Scientist: The target is a DUF1508 domain-containing protein from Morganellaceae: MAAGHYDLKKTKNGQFYFNLVAANGDIILSSEMYTTKAAANKGIHSVQVNSPDKTRHEVRKNKSGKPYFVLKARNHQIIAISETHANEASMKKSIQSVIKIGPTESIRDLTKQN

The starting nanobody is: QVQLVESGGGLVQAGGSLRLSCAASGFTSDEISRNWFRRAPGKEREFVAAISWDSGNTFYTDSVQGRFTISRDHAKNTVSLQMNSLRPEDTAVYYCAATVYVGGGFYHYWGQGTRVTVSA

Modelled complex:
């Protein structure tokens, strides 16, 4: 089940971002917003290299108490954020998926679509 | 419209202390973390400390562990860096940075920096 991929997207305001998408189509990580496509591609690379290291994943809770996690680079900067999960078991399973599929080189460039 | 303003920099003798402050304004969504970075003359910017906004968990680079303490004040939307046992090697411009969730994404914002000089 290594069929995950990155979707590289562009907002209506001309900013770039990407998602890590599981084989079932679920968005499991979302990036920050970038002003250039080149910066967004560097962001994908950062997620690819940092995601296999489980110590780079940090568990958080939102205001409603629901768990999520962030992925950090070596310098402790947050480079991606997960969706919120119903419980910690679901979140931990998602972390394992990210560790496995995050290194994928499969990237869909959706910035040229309307 | 998010602004970060550092203060508290200055000149101090080695062994002394300074307290830096970082005030934030213009946020419309939840802050995820607040960080301190520094840039010494002729060097690249390096990580110093971070605090997770929701949990209060702190992180430090090895060279400042035990000497620097990052803390937050939710009501004032400020983060402080207490710097004790300062060394000449701590001389740098210190930058505050924030990671903020906004409208389904997140952003990193940076302040202008505050200069810290530690004399021998």
């Amino acid at each position: 089940m290594a069929a995950g991929h990155y979707d590289l997207k562009k907002t209506k305001n001309g900013q770039f971002y990407f998602n890590l998408v599981a084989a079932n189509g679920d968005i499991i990580l979302s990036s920050e917003m970038y002003t250039t496509k080149a910066a967004a591609n560097k962001g994908i690379h950062s997620v690819q290299v940092n995601s296999p290291d489980k110590t780079r994943h940090e568990v958080r809770k939102n205001k409603s108490g629901k768990p999520y996690f962030v992925l950090k680079a070596r310098n402790h900067q947050i480079i991606a954020i997960s969706e919120t999960h119903a419980n910690e078991a679901s979140m931990k399973k998602s972390i394992q998926s990210v560790i496995k599929i995050g290194p994928t080189e499969s990237i869909r460039d959706l910035t040229k679509q309307n | 419209q998010v602004q970060l303003v550092e203060s508290g920099g200055g000149l101090v003798q080695a062994g002394g202390s300074l307290r830096l402050s970082c005030a934030a304004s213009g946020f419309t969504s939840d802050e995820i973390s607040r960080n301190w970075f520094r840039r010494a003359p002729g060097k690249e910017r390096e990580f110093v400390a971070a605090i997770s906004w929701d949990s209060g968990n702190t992180f430090y680079t090895d060279s400042v562990q035990g000497r620097f303490t990052i803390s937050r004040d939710h009501a004032k939307n400020t983060v402080s860096l207490q710097m004790n046992s300062l060394r000449p090697e701590d001389t740098a411009v210190y930058y505050c940075a924030a990671t903020v969730y906004v409208g389904g994404g997140f952003y990193h914002y940076w302040g202008q920096g505050t200069r810290v000089t530690v004399s021998a």

All structures and effects here are predictions, not measurements, and real binding may differ.

What does swapping D to L at binder position 54 do?

Colleague: It is expected to reduce affinity. In CDR2, D54 forms a salt bridge with target R60 and a hydrogen bond to the backbone of target K61. Leucine's side chain can make neither, which may explain the loss, though the variant cannot be placed reliably.

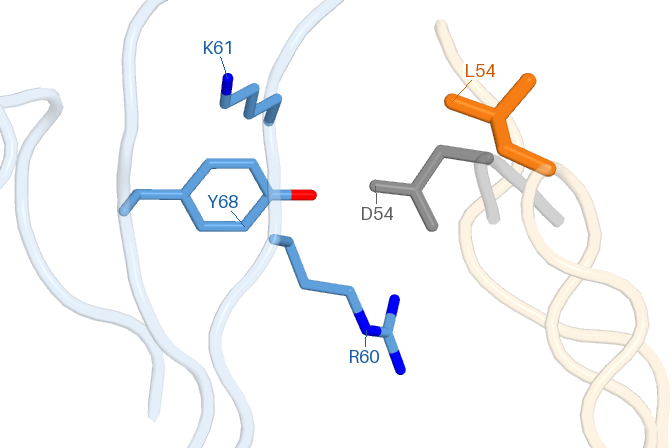
D to L at position 54 near target R60 and K61, with the old side chain gray, the new orange and target residues blue. Dashes in these pictures mark polar contacts in a single prediction; only those that persist from model to model count as bonds in the text.

Scientist: And F to R at position 59, with H to I at 108?

Colleague: Expected affinity falls sharply, and the binding geometry is uncertain. In the baseline, F59 rests against target E58 and H76, while H108 hydrogen-bonds to target E32, Q77 and the I78 backbone. Either swap could be responsible.

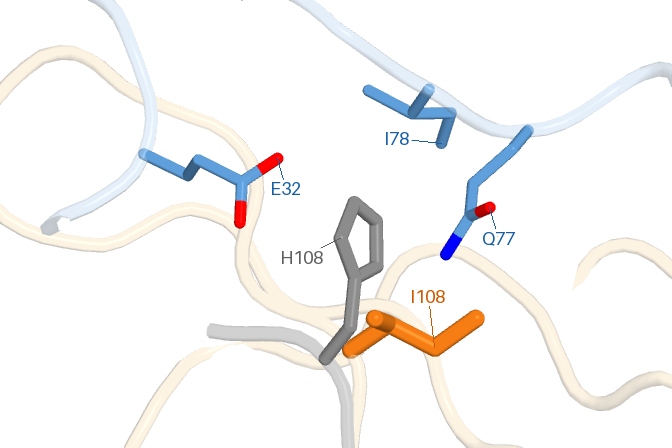
H to I at position 108, overlaid on the baseline pose beside target E32, Q77 and I78.

Scientist: What about S to Q at position 33, in CDR1?

Colleague: This step is expected to enhance affinity and becomes the baseline. Serine scarcely reaches target R60 and I78, whereas the longer glutamine hydrogen-bonds to the first and packs against the second. That apparently outweighs a lost hydrogen bond between binder S52 and target E58.

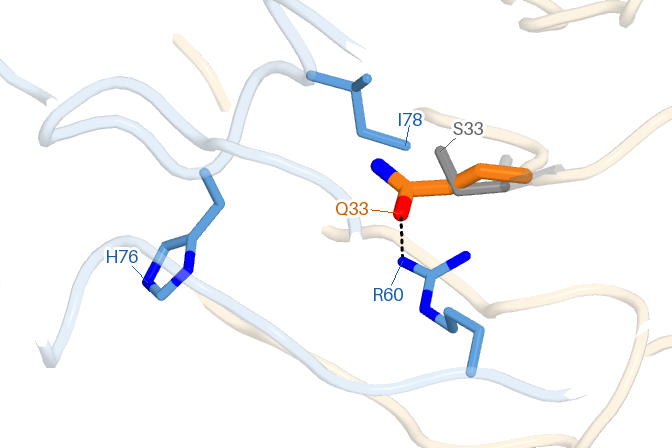
S to Q at position 33, near target R60 and I78.

Scientist: In CDR3, G to H at position 104, with H to N at 108?

Colleague: The pair is predicted to enhance affinity, so both carry forward. H104 gains a hydrogen bond from its backbone to target S30, and position 108 trades a bond to the target's I78 backbone for one to E32. Neither swap can take sole credit.

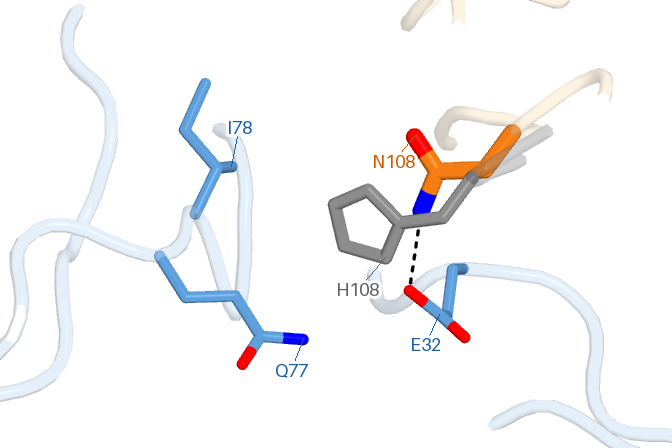
H to N at position 108, beside target E32, Q77 and I78.

Scientist: Then I to L at position 32, with H to G at 104?

Colleague: That is expected to reduce affinity. L32 keeps its backbone bond to target R60, but G104 loses the one to target S30. A more flexible loop or leucine's different shape could contribute.

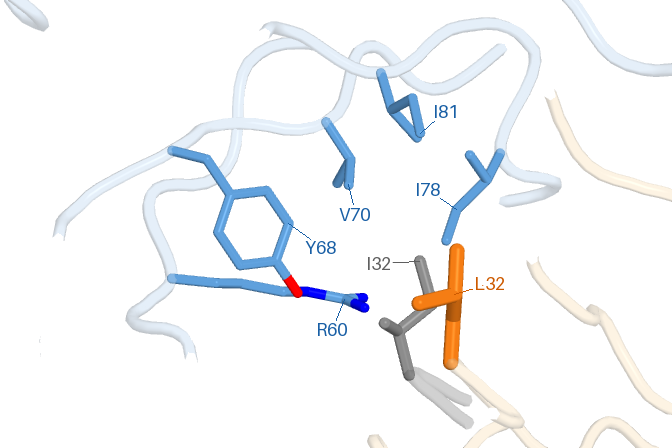
I to L at position 32, near target R60, Y68 and I78.

Scientist: How does I to R at position 32 fare?

Colleague: A large reduction in affinity is expected. Arginine lies against target Y68, but the backbone bond to target R60 disappears, and binder W53, D54 and F59 each lose a contact. The long, charged side chain may unsettle neighbouring CDR2.

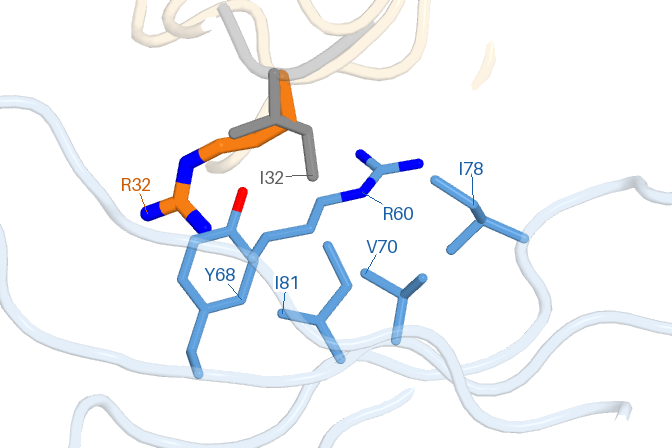
I to R at position 32, near target R60 and Y68.

Scientist: And S to D at position 29, with T to L at 99?

Colleague: Together they are expected to reduce affinity. D29 replaces a backbone bond to target K63 with a salt bridge, and L99 reaches target I78. However, binder W53 comes away from target K63 and binder F59 from target E58, possibly outweighing those gains.

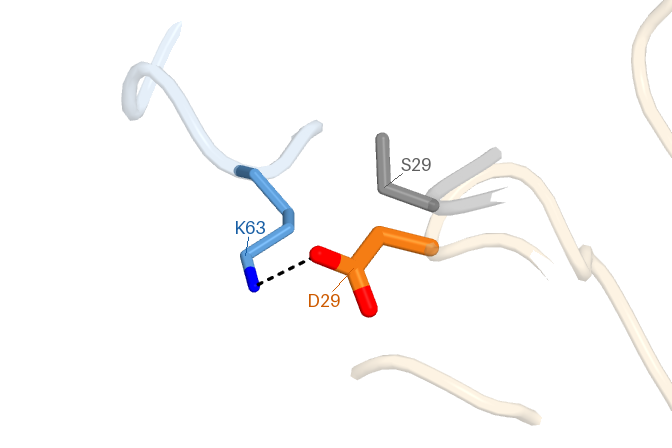
S to D at position 29, beside target K63.

Scientist: What happens with F to K at position 106?

Colleague: Predicted affinity drops steeply, with no dependable pose. F106, in CDR3, nestles among target S31, E32 and the largely hydrophobic stretch from I78 to I81. A flexible, charged lysine is probably a poor substitute for that ring.

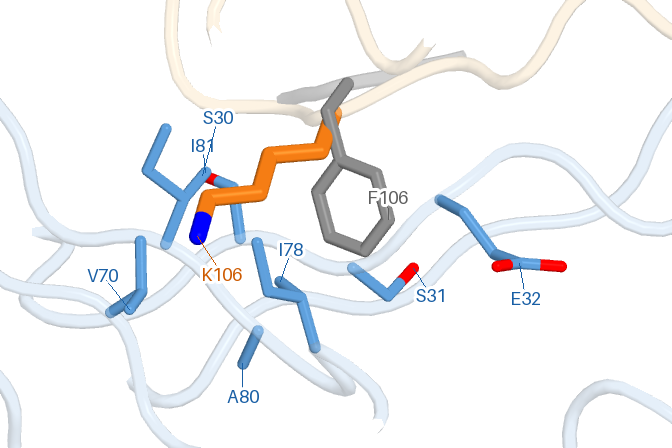
F to K at position 106, overlaid on the baseline pose near target I78, A80 and I81.

Scientist: Suppose S to D at position 29 comes with I to L at 32?

Colleague: This step is expected to reduce affinity. L32 adds packing against target Y68 and I81, but binder positions 29 and 53 lose their hold on target K63, and D54 loses its bond to target K61.

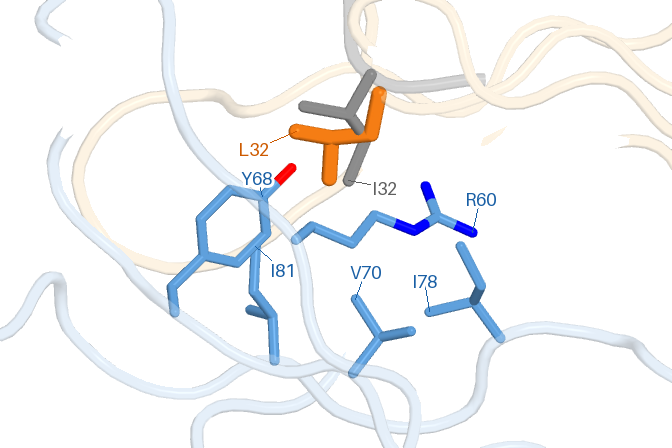
I to L at position 32, beside target Y68 and I81.

Scientist: And S to D at position 29 alone?

Colleague: Expected affinity is essentially unchanged, so the baseline stays. D29 keeps the backbone bond to target K63 and adds a salt bridge. Such bridges can bring little, since water already accommodates both charges well.

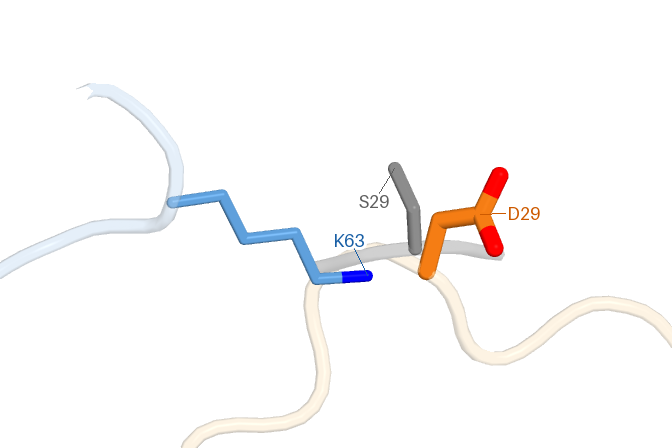
S to D at position 29, with target K63.

Scientist: What about G to L at position 105?

Colleague: No appreciable change in affinity is predicted, and glycine stays. Where glycine only grazes the surface, leucine packs against target Y17 and M33. Binder Y101 also gains a bond to target S82 while W53 leaves target K63, so gains and losses may cancel.

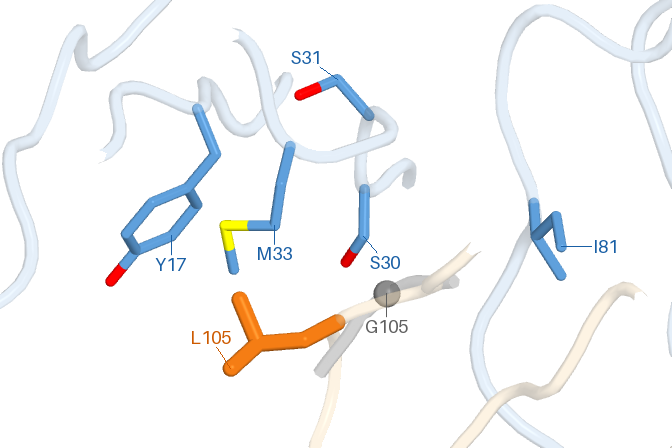
G to L at position 105, near target Y17 and M33.

Scientist: Then H to S at position 104, with G to H at 105?

Colleague: These swaps are expected to reduce affinity. S104 preserves the backbone bond to target S30, and H105 adds packing against target Y17 and M33, so the contacts don't explain the decline.

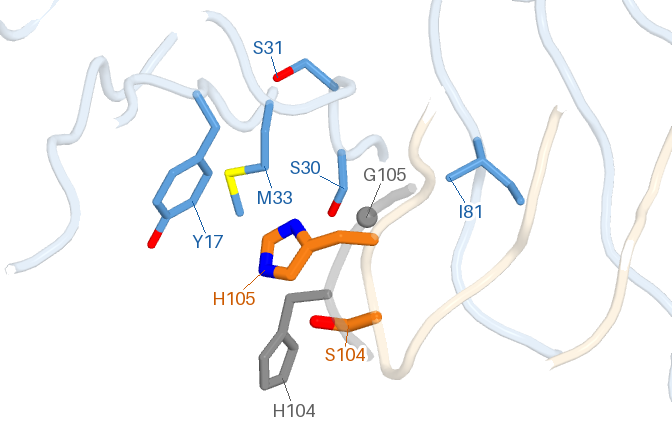
H to S at position 104 and G to H at 105, near target Y17, S30 and M33.

Scientist: What does I to L at position 32 do by itself?

Colleague: Reduced affinity is expected. Leucine keeps the backbone bond to target R60 and touches target Y68, but the binder's W53 and D54 lose contacts with target K63 and K61. Isoleucine's branching seems to matter, and this swap could account for the declines in both pairs containing it.

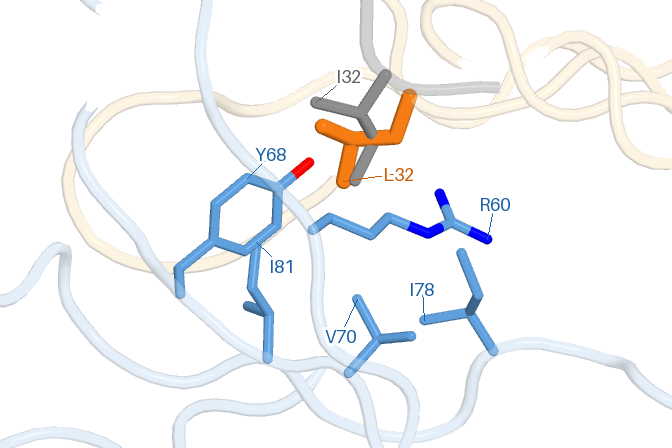
I to L at position 32, with target R60, Y68 and V70.

Scientist: And S to D at position 29, with Q to E at 33?

Colleague: The combination is predicted to reduce affinity. E33 forms salt bridges with target R60 and K72 but sits near the target's negative E58. Binder positions 29 and 32 also lose their backbone bonds. Since D29 alone is neutral, repulsion at E33 is a plausible cause.

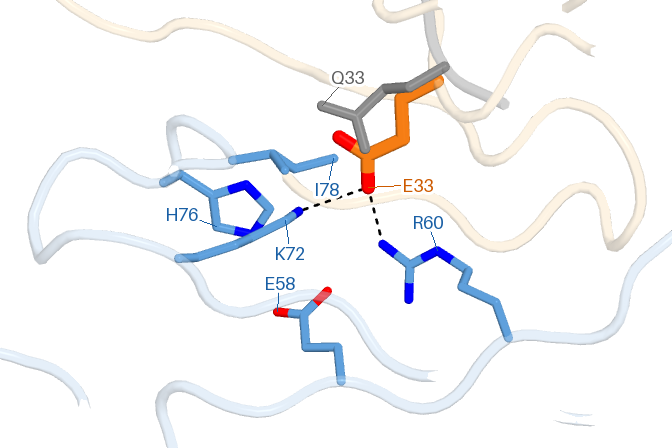
Q to E at position 33, among target E58, R60 and K72.

Scientist: How about F to E at position 106?

Colleague: It is expected to reduce affinity greatly, and no trustworthy pose emerges. With either charge faring badly here, the likely problem is losing the ring's hydrophobic packing.

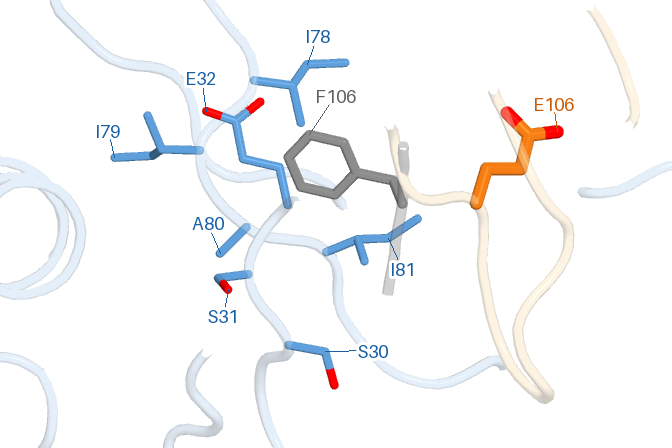
F to E at position 106, near target E32, I78 and I81.

Scientist: And F to R at position 106, with Y to F at 107?

Colleague: Much lower affinity is predicted, with the placement unresolved. Baseline Y107 leans on target M33, as phenylalanine plausibly could. The other charged swaps point to R106, though this step doesn't isolate it.

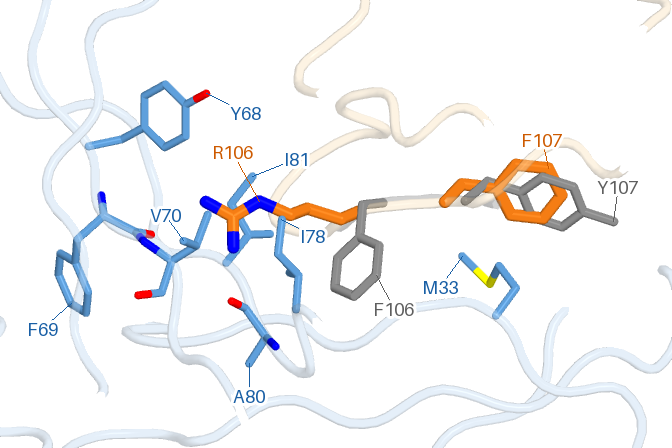
F to R at position 106 and Y to F at 107, overlaid on the baseline pose near target M33, I78 and I81.

Scientist: What about W to E at position 53, with Y to R at 101?

Colleague: This step is expected to enhance affinity greatly and becomes the baseline. In CDR3, R101 keeps tyrosine's packing against target I81 and adds a hydrogen bond to the target's S82 backbone, while H104 now touches and hydrogen-bonds to target E83. In CDR2, E53 gives up tryptophan's contact with target K63. A better-seated CDR3 may explain the gain, but either swap could contribute.

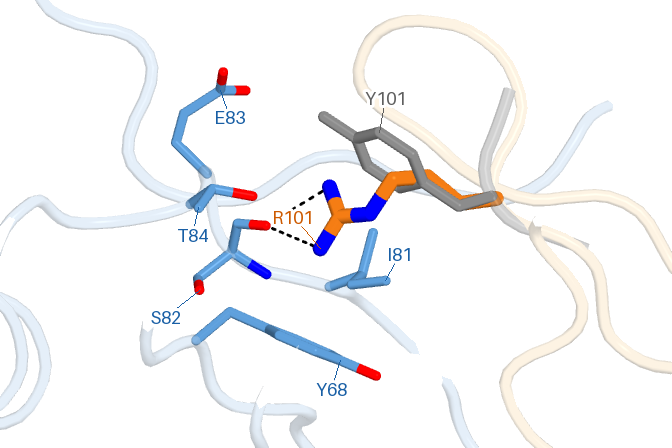
Y to R at position 101, beside target I81, S82 and E83.

Scientist: And R to Y at position 101, with F to T at 106?

Colleague: They are expected to reduce affinity sharply. The bonds from position 101 to target S82 and from H104 to target E83 vanish. T106 makes backbone bonds to target S31 and M33, but lacks the ring's packing against target I78, I79 and A80. Both losses probably matter.

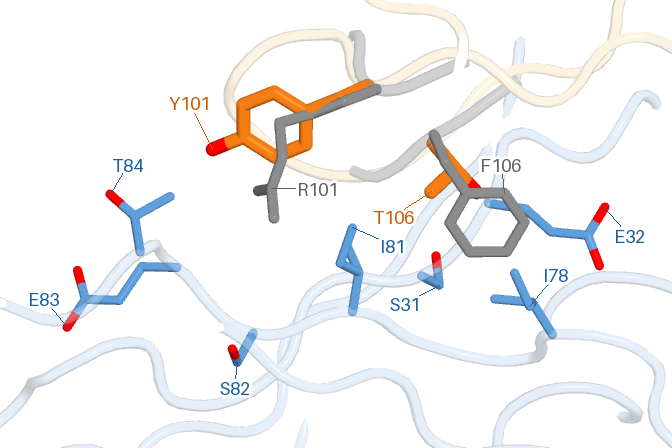
R to Y at position 101 and F to T at 106, near target I78, I81 and S82.

Scientist: Which design comes out best overall?

Colleague: The one carrying Q33, E53, R101, H104 and N108, with a confidently modelled interface and far higher expected affinity than the start: QVQLVESGGGLVQAGGSLRLSCAASGFTSDEIQRNWFRRAPGKEREFVAAISEDSGNTFYTDSVQGRFTISRDHAKNTVSLQMNSLRPEDTAVYYCAATVRVGHGFYNYWGQGTRVTVSA

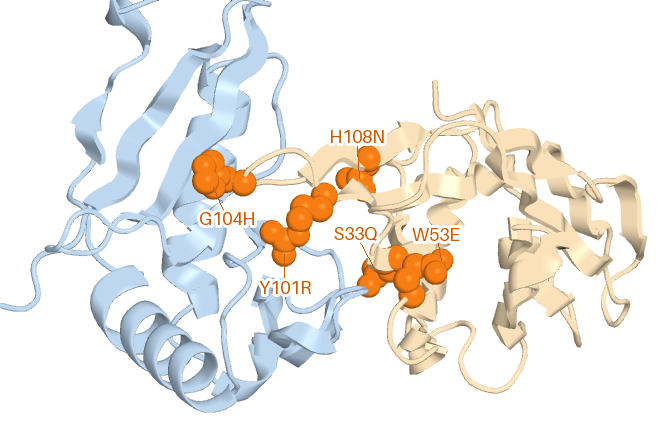
The whole complex, with the target pale blue, the binder pale orange and side chains that differ from the start as orange spheres.

Scientist: So what does this target want from a binder?

Colleague: The predictions favor a large hydrophobic ring, F106, against the target's I78 to I81 stretch. Around target R60 they favor beta-branched I32, neutral, polar Q33 and acidic D54. The binder's aromatic F37, F47, F59 and Y107 cover target Q77, H76, E58 and M33.

They also favor two pairs, H104 with N108 and E53 with R101, in a design whose CDR3 hydrogen-bonds to target S30, S82 and E83. They disfavor charge at 106, leucine or arginine at 32, leucine at 54 and probably a negative charge at 33. Extra contacts at 29 or 105 bring no predicted benefit by themselves.